How does a small protein take hold of a surface that mixes greasy side chains, backbone groups in need of hydrogen bonds, and scattered charges? That is the problem posed by this site on an outer membrane protein beta-barrel domain-containing protein from Chromatiales.

The target: MKMKVALTTLALTAAFTATVPAGEFIPAAGFGSQYGDLGGKFIYRENNMALYVGVGVNAAAVGVHLAPSAASSHVFGAQYASESDVFNADSLLLATYDYHISGFSGRGWTVGGGLGTAEHQNGRREGDNKTVAVLNIGYKF

The starting minibinder, 65 residues long: EQYIFSFGFIYIIYDDKKNKIEIYIFLGGGIWLVISIDLNDPDKTDTMELDKKELKKYAEEFEDN

This is the structural model for those sequences.
């Protein structure tokens, strides 16, 4: 079942890429919250902007990347992640910065992080803040 | 207030109200290593291995206390 779902997802993504103008689909893998702690990230990039979904062993994430230009190695963004039970929180909301060694439009290694907050799981302690910093390392294929 | 650092499957939490540091490391197979350090009394450092249910209960109890 998991293998059939993965193959179906890959085939649908490939067919979608072949028929969709302008944008580029970029698979990536890595370590950190963008990758669900350890896993994959699937990026749809159009020029200097991108959307992504990360799925890994402990979590999932969605987010956006925004670079000054497609050639820039400096990539800014925002990330929303589903939460593991570790911090007793429902979600993370992070501002992100990533350095893409070969540029935003290129492939290869990326290193970055994020800063933001976690929302309390049940709202019982409104006003209690959870400040979160994350570090990510990945590879765009 | 809690300050959380996440690096992959490693989470470090500093709780300034309790003056405690907690380290969470995913070991695989649904098991987490938890190290709880009381900075006011380091002799009370606890180390435990928790599954997902135990981890959730532990995190709730830690936050409630």
């Amino acid at each position: 079942m998991k293998m059939k779902v993965a193959l179906t997802t890959l085939a649908l993504t490939a067919a979608f890429t072949a028929t969709v103008p302008a944008g580029e689909f970029i698979p990536a893998a890595g370590f950190g919250s963008q990758y669900g702690d350890l896993g994959g990230k699937f990026i749809y990039r159009e020029n200097n902007m991108a959307l992504y979904v990360g799925v890994g062993v402990n979590a999932a994430a969605v987010g956006v990347h925004l670079a000054p230009s497609a050639a820039s190695s400096h990539v800014f963004g925002a990330q929303y992640a589903s939460e593991s039970d570790v911090f007793n929180a429902d979600s993370l909301l992070l501002a992100t910065y990533d350095y893409h060694i070969s540029g935003f439009s290129g492939r290869g290694w990326t290193v970055g992080g994020g800063l933001g907050t976690a929302e309390h799981q049940n709202g019982r302690r409104e006003g209690d803040n959870k400040t979160v910093a994350v570090l990510n390392i990945g590879y765009k294929f | 207030e809690q300050y959380i650092f996440s690096f992959g499957f490693i989470y470090i939490i500093y709780d300034d109200k309790k003056n405690k540091i907690e380290i969470y490391i995913f070991l695989g197979g649904g098991i987490w290593l938890v190290i709880s350090i009381d900075l006011n009394d380091p002799d009370k450092t606890d180390t435990m291995e928790l599954d997902k249910k135990e981890l959730k209960k532990y995190a709730e109890e830690f936050e409630d206390n």

Every structure and every effect on binding here comes from a computer prediction, and none is measured.

The binder's first strand pairs with the target's backbone from Asn129 to Leu135, while its other strands and its helix meet the target around Asp85, Val86 and Phe87. All mutations are in the binder, each made on the best design so far.

Q: Glutamate 1 to aspartate, with glycine 8 to glutamine, would impair modelled recognition of the target. True?

A: True, predicted recognition is badly impaired. Glu1 originally rests on target Asn129 and hydrogen-bonds to Thr131, while Gly8, in a loop, grazes target Phe31, Gly32, Asp37 and Leu135. The mutant cannot be placed reliably. The loop may lack room for glutamine, but the two mutations are not separated here.

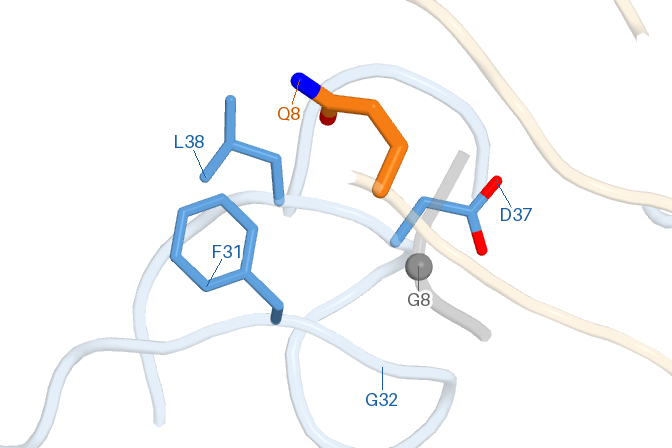
Glycine 8 to glutamine, with the old residue in gray, the new in orange, and target Phe31, Gly32, Asp37 and Leu38 in blue. Throughout, dashed lines are the polar contacts of just the one model drawn; some don't hold up in repeat predictions, and the text doesn't count them.

Q: Is predicted binding diminished by isoleucine 13 to phenylalanine together with lysine 52 to isoleucine?

A: Yes, computed binding is diminished. Ile13 on the second strand only brushes target Val86, and Lys52 on the helix only brushes target Asp85. Such faint contacts do not explain the loss, and the mutant offers no dependable pose to inspect.

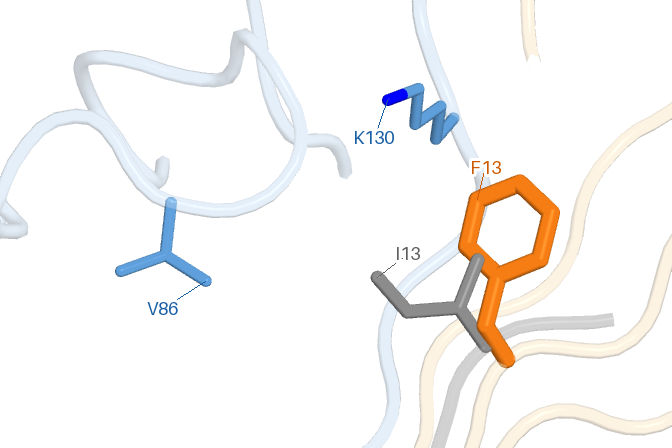
Isoleucine 13 to phenylalanine, beside target Val86 and Lys130.

Q: Rank phenylalanine 7 to tyrosine against the best design so far: which is expected to bind more strongly?

A: The starting design is predicted to bind more strongly. Phe7, on the first strand, lies against target Phe31, Leu135 and Ile137. Tyrosine adds just a hydroxyl, which may be costly to bury among these nonpolar side chains. That is an inference, since the mutant's position is uncertain.

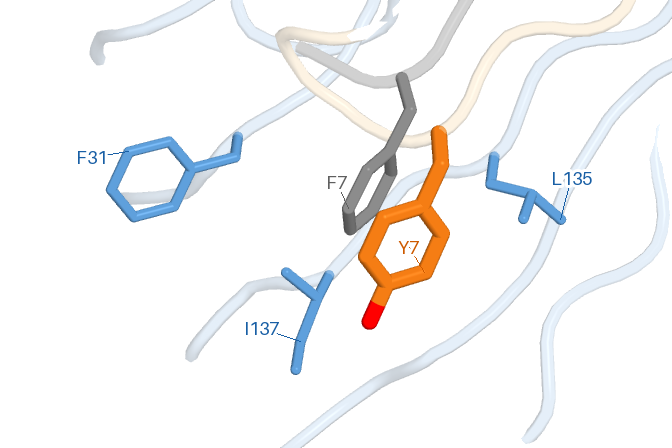
Phenylalanine 7 to tyrosine, with target Phe31, Leu135 and Ile137.

Q: Is computed binding preserved, improved or reduced when phenylalanine 7 to tyrosine is joined by glutamate 63 to histidine?

A: Greatly reduced, in the model. Glu63 on the helix hydrogen-bonds to target Asn88 and His120 and forms a salt bridge with Lys130. No trustworthy complex emerges, but histidine lacks the negative charge for that bridge, which plausibly compounds the cost of tyrosine.

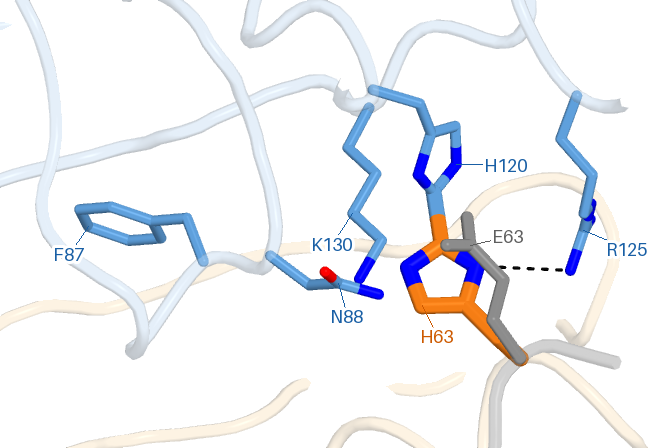
Glutamate 63 to histidine, among target Phe87, Asn88, His120, Arg125 and Lys130.

Q: If a design with tryptophan 32 to tyrosine were built, would it beat the best design so far?

A: Probably not; it is expected to fall short. Trp32, on the fourth strand, spans target Asn58 and Val86. A smaller ring may cover that surface less well, though the prediction leaves its placement unresolved.

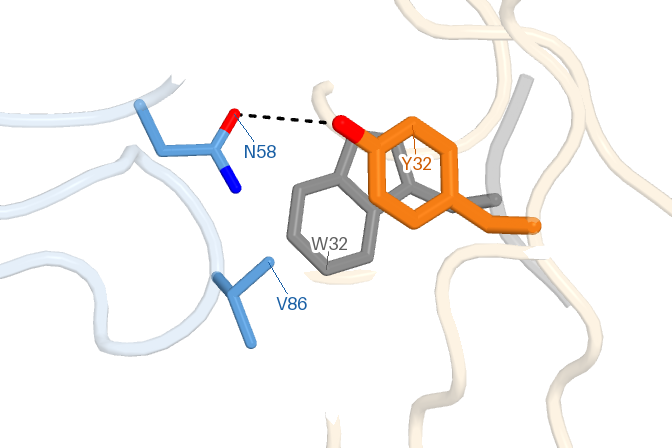
Tryptophan 32 to tyrosine, near target Asn58 and Val86.

Q: What does glutamate 1 to methionine, with phenylalanine 9 to aspartate, do to binding?

A: It impairs modelled binding, and the binder finds no clear seat. Methionine cannot reproduce a carboxylate's hydrogen bonding near target Thr131, and aspartate puts a charge where the loop's Phe9 leans on target Phe31. Either could be responsible.

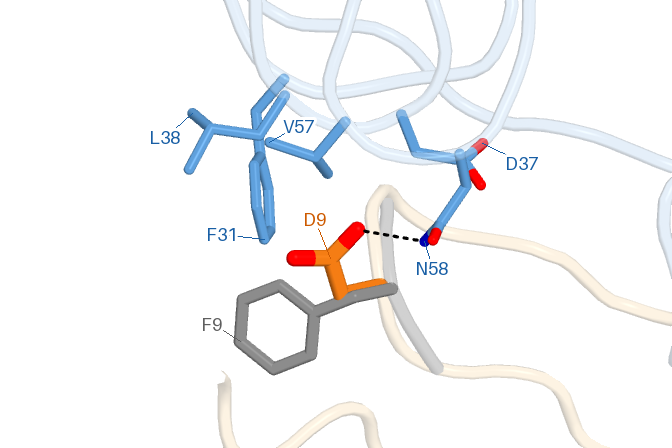
Phenylalanine 9 to aspartate, with target Phe31, Asp37, Leu38, Val57 and Asn58.

Q: Glutamate 1 to tyrosine, with glutamate 60 to proline, would impair computed recognition. True?

A: True, and the predicted loss is large. Tyrosine replaces the binder's contact with target Asn129 and Thr131, while Glu60 scarcely reaches target Asn88. Proline lacks the backbone NH that a helix relies on and may disturb this one, but with no reliable pose the cause stays open.

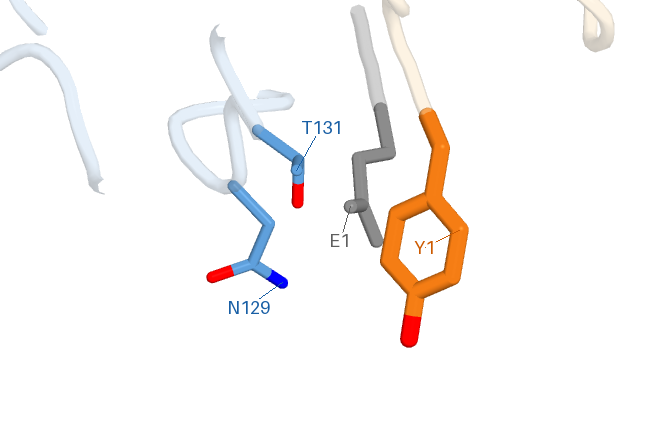
Glutamate 1 to tyrosine, next to target Asn129 and Thr131.

Q: Is modelled binding diminished in a design carrying serine 6 to arginine and phenylalanine 7 to tyrosine?

A: Yes, the prediction is weaker binding. Ser6 pairs its backbone with target Ala133 and Leu135 and sits against Val134; where arginine would lie is unclear. Tyrosine at position 7 already loses on its own, so arginine cannot be singled out.

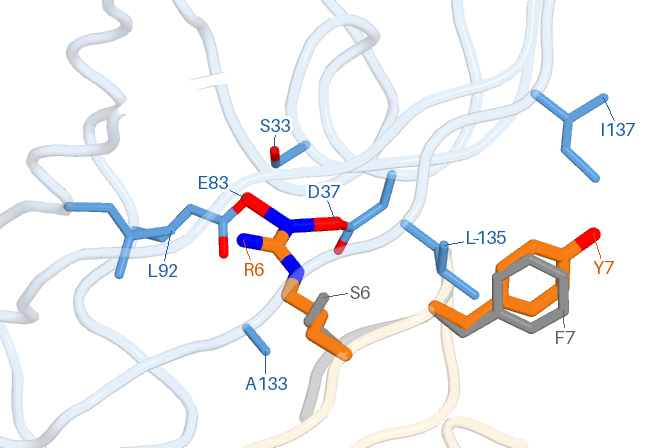
Serine 6 to arginine and phenylalanine 7 to tyrosine, with target residues including Asp37, Glu83, Ala133, Leu135 and Ile137.

Q: Which is predicted to bind more strongly, the best design so far or one with phenylalanine 26 to proline and glutamate 60 to lysine?

A: The best design so far, still the starting one, is computed to be stronger. Phe26 and Glu60 make only glancing contact with target Asn58 and Asn88, respectively. The mutant has no convincing pose; proline may disrupt the third strand, or the helix's charge reversal may matter.

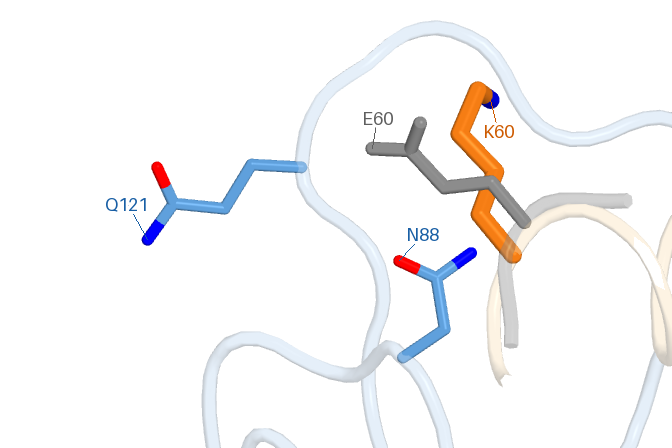
Glutamate 60 to lysine, near target Asn88 and Gln121.

Q: Is modelled binding preserved, improved or reduced following glutamate 1 to aspartate and tyrosine 11 to histidine?

A: Improved, by prediction, and both mutations are carried forward. On the second strand, His11 keeps tyrosine's packing against target Val86 and Phe87 but drops its hydrogen bond to Asp37. Asp1 hydrogen-bonds to the backbone of target Asn129 instead of to Thr131, and approaches the like charge of Asp128.

Elsewhere, binder Phe26 settles onto target Asn58, and binder Asp64 loses its salt bridge to target Arg124. These mixed changes do not readily explain the gain. Aspartate's presence here does cast suspicion on glutamine 8 in the earlier pairing.

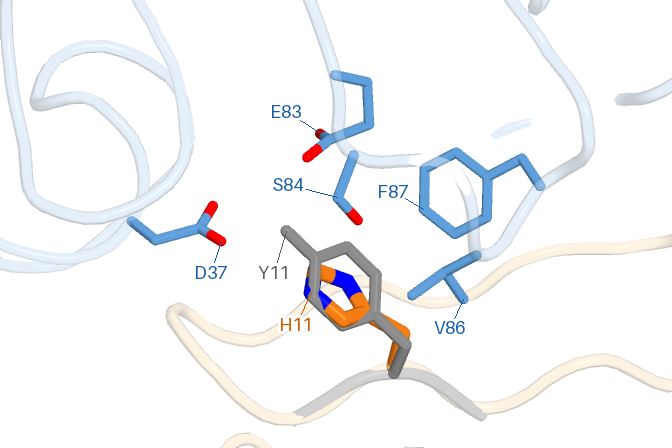
Tyrosine 11 to histidine, with target Asp37, Glu83, Ser84, Val86 and Phe87.

Q: Suppose lysine 17 to arginine and tryptophan 32 to glutamate were built in. Would that beat the best design so far?

A: Probably not; it is predicted to fall far short, with no settled pose. Arginine could in principle keep the salt bridge from the loop's Lys17 to target Asp128. Glutamate, which puts a charge where a broad ring meets target Val86, seems the likelier culprit, especially as tyrosine also loses there.

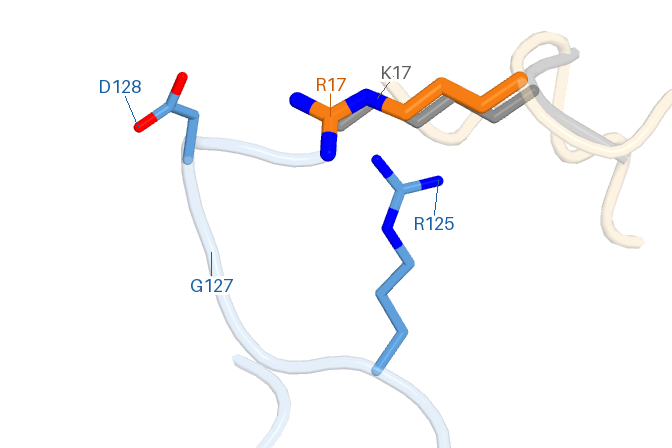
Lysine 17 to arginine, beside target Arg125, Gly127 and Asp128.

Q: What does phenylalanine 7 to tryptophan do to binding?

A: It enhances predicted binding and is kept. In the design being mutated, Phe7 packs against only target Leu135. Trp7 reaches target Phe31, Leu135 and Ile137 and hydrogen-bonds to the backbone of Phe31. Tryptophan apparently offers both more surface and a well-placed donor, whereas tyrosine's hydroxyl may find no partner.

The neighbors adjust too. Binder Gln2 gains a hydrogen bond to target Lys130 and binder Phe9 meets target Leu38, while the first strand gives up some packing on target Lys130, Ala133 and Val134.

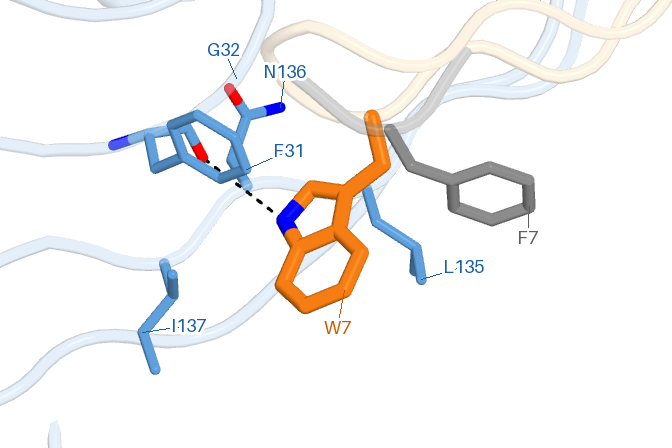
Phenylalanine 7 to tryptophan, with target Phe31, Gly32, Leu135, Asn136 and Ile137.

Q: Glutamate 60 to threonine, with glutamate 63 to serine, would impair predicted recognition. True?

A: True, modelled recognition drops sharply. Thr60 gains a hydrogen bond to target Asn88, and Ser63 bonds to target Asn88, Arg125 and Asp128. However, Glu63's salt bridge to target Lys130 and bond to His120 disappear, as do hydrogen bonds from binder Asp1 and Gln2 to target Asn129 and Lys130. Neutral hydrogen bonds may be poor substitutes for the charge pair, although neither mutation is tested alone.

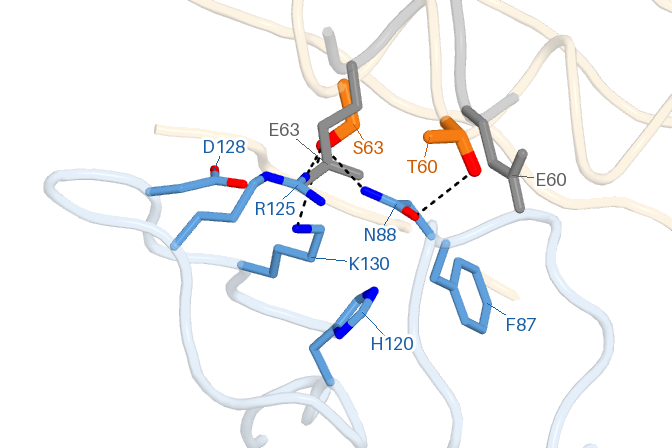
Glutamate 63 to serine and glutamate 60 to threonine, among target Asn88, His120, Arg125, Asp128 and Lys130.

Q: Is predicted binding diminished by phenylalanine 26 to tyrosine plus glutamate 63 to aspartate?

A: No; computed binding is enhanced, and both are carried forward. Tyr26 lies on target Asn58 as phenylalanine does. The shorter Asp63 loses target His120 but keeps Asn88 and the Lys130 salt bridge, and no longer sits close to the negative Asp128. Binder Lys52 also gains a salt bridge to target Asp85. Keeping attraction while easing repulsion may help, but the credit belongs to the pair.

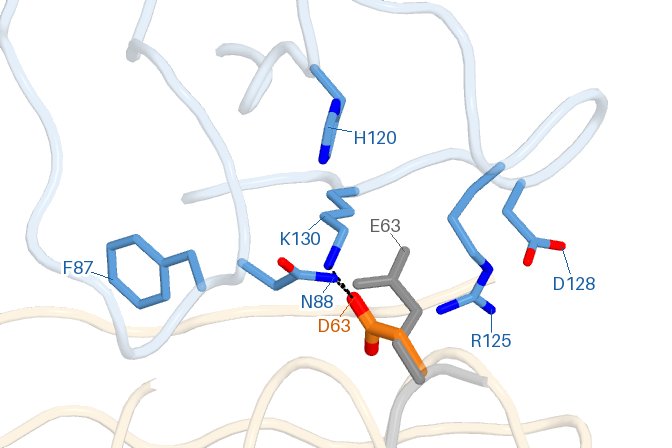
Glutamate 63 to aspartate, among target Asn88, His120, Arg125, Asp128 and Lys130.

Q: Rank isoleucine 4 to leucine, with isoleucine 13 to glutamine, against the best design so far: which is predicted to bind more strongly?

A: Neither; they look equivalent in the model, and the mutations are not adopted. Leu4 retains isoleucine's backbone pairing and its packing against target Phe87, Lys130 and Val132, adding Thr131. Gln13 makes firmer contact with target Phe87, and binder His11 hydrogen-bonds to target Asp37. Extra contacts need not bring an advantage.

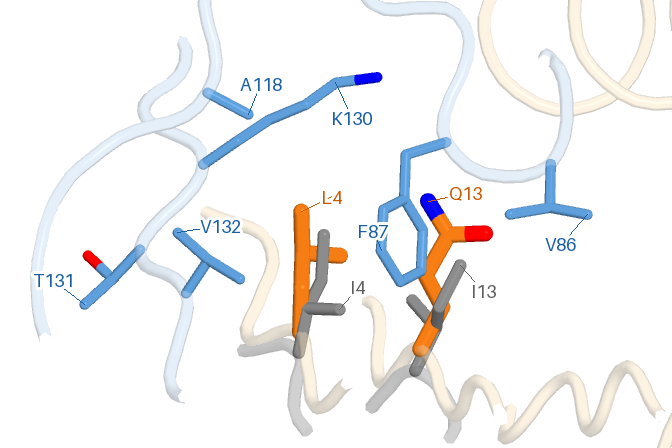
Isoleucine 4 to leucine and isoleucine 13 to glutamine, with target Val86, Phe87, Lys130, Thr131 and Val132.

Q: Is computed binding preserved, improved or reduced following isoleucine 4 to leucine and tyrosine 24 to phenylalanine?

A: Predicted binding is much reduced. Yet Leu4 keeps isoleucine's partners, and Phe24, on the third strand, still rests on target Val86. Binder Phe5 and Ala59 even gain packing, so the contacts do not explain the drop. Since leucine is tolerated alongside glutamine 13, the missing hydroxyl is a suspect, though an unproven one.

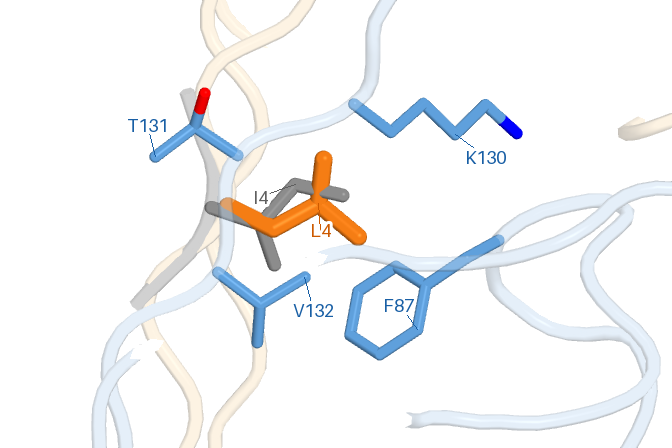
Isoleucine 4 to leucine, with target Phe87, Lys130, Thr131 and Val132.

The best design overall combines glutamate 1 to aspartate, phenylalanine 7 to tryptophan, tyrosine 11 to histidine, phenylalanine 26 to tyrosine and glutamate 63 to aspartate. It is predicted to bind far better than the start, with a confidently modelled interface.

Its sequence: DQYIFSWGFIHIIYDDKKNKIEIYIYLGGGIWLVISIDLNDPDKTDTMELDKKELKKYAEEFDDN

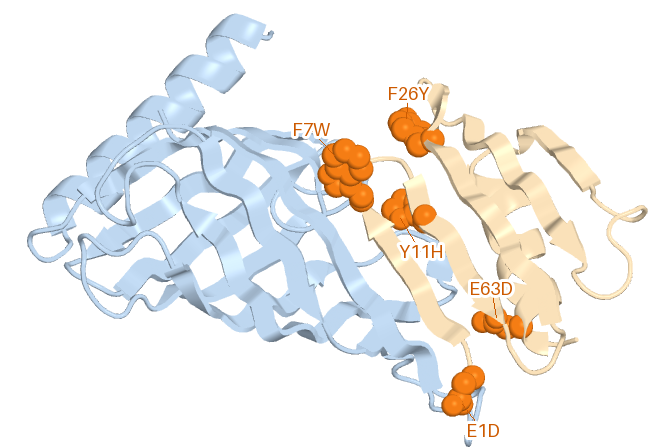
The whole final complex, with the target pale blue, the binder pale orange and the side chains that differ from the start as orange spheres.

So what does this target want? The predictions favor a binder strand whose positions 2, 4 and 6 pair with the target's backbone from Asn129 to Leu135, with a branched nonpolar side chain at 4. The clearest preference is tryptophan at 7, covering target Phe31, Leu135 and Ile137 while bonding to the backbone.

Around that strand, the favored binder uses rings: Phe9 against target Phe31 and Leu38, Tyr26 against target Asn58, and His11, Tyr24 and Trp32 around target Val86. Its charges complement the site, with a short acid at 63 for target Lys130 and lysines at 17 and 52 for target Asp128 and Asp85.

The predictions disfavor tyrosine at binder positions 7 and 32. More tentatively, because the evidence comes from paired mutations, they argue against proline in a strand or helix, bulk at 8, acids at 9 or 32, and removing either the hydroxyl at 24 or the negative charge at 63.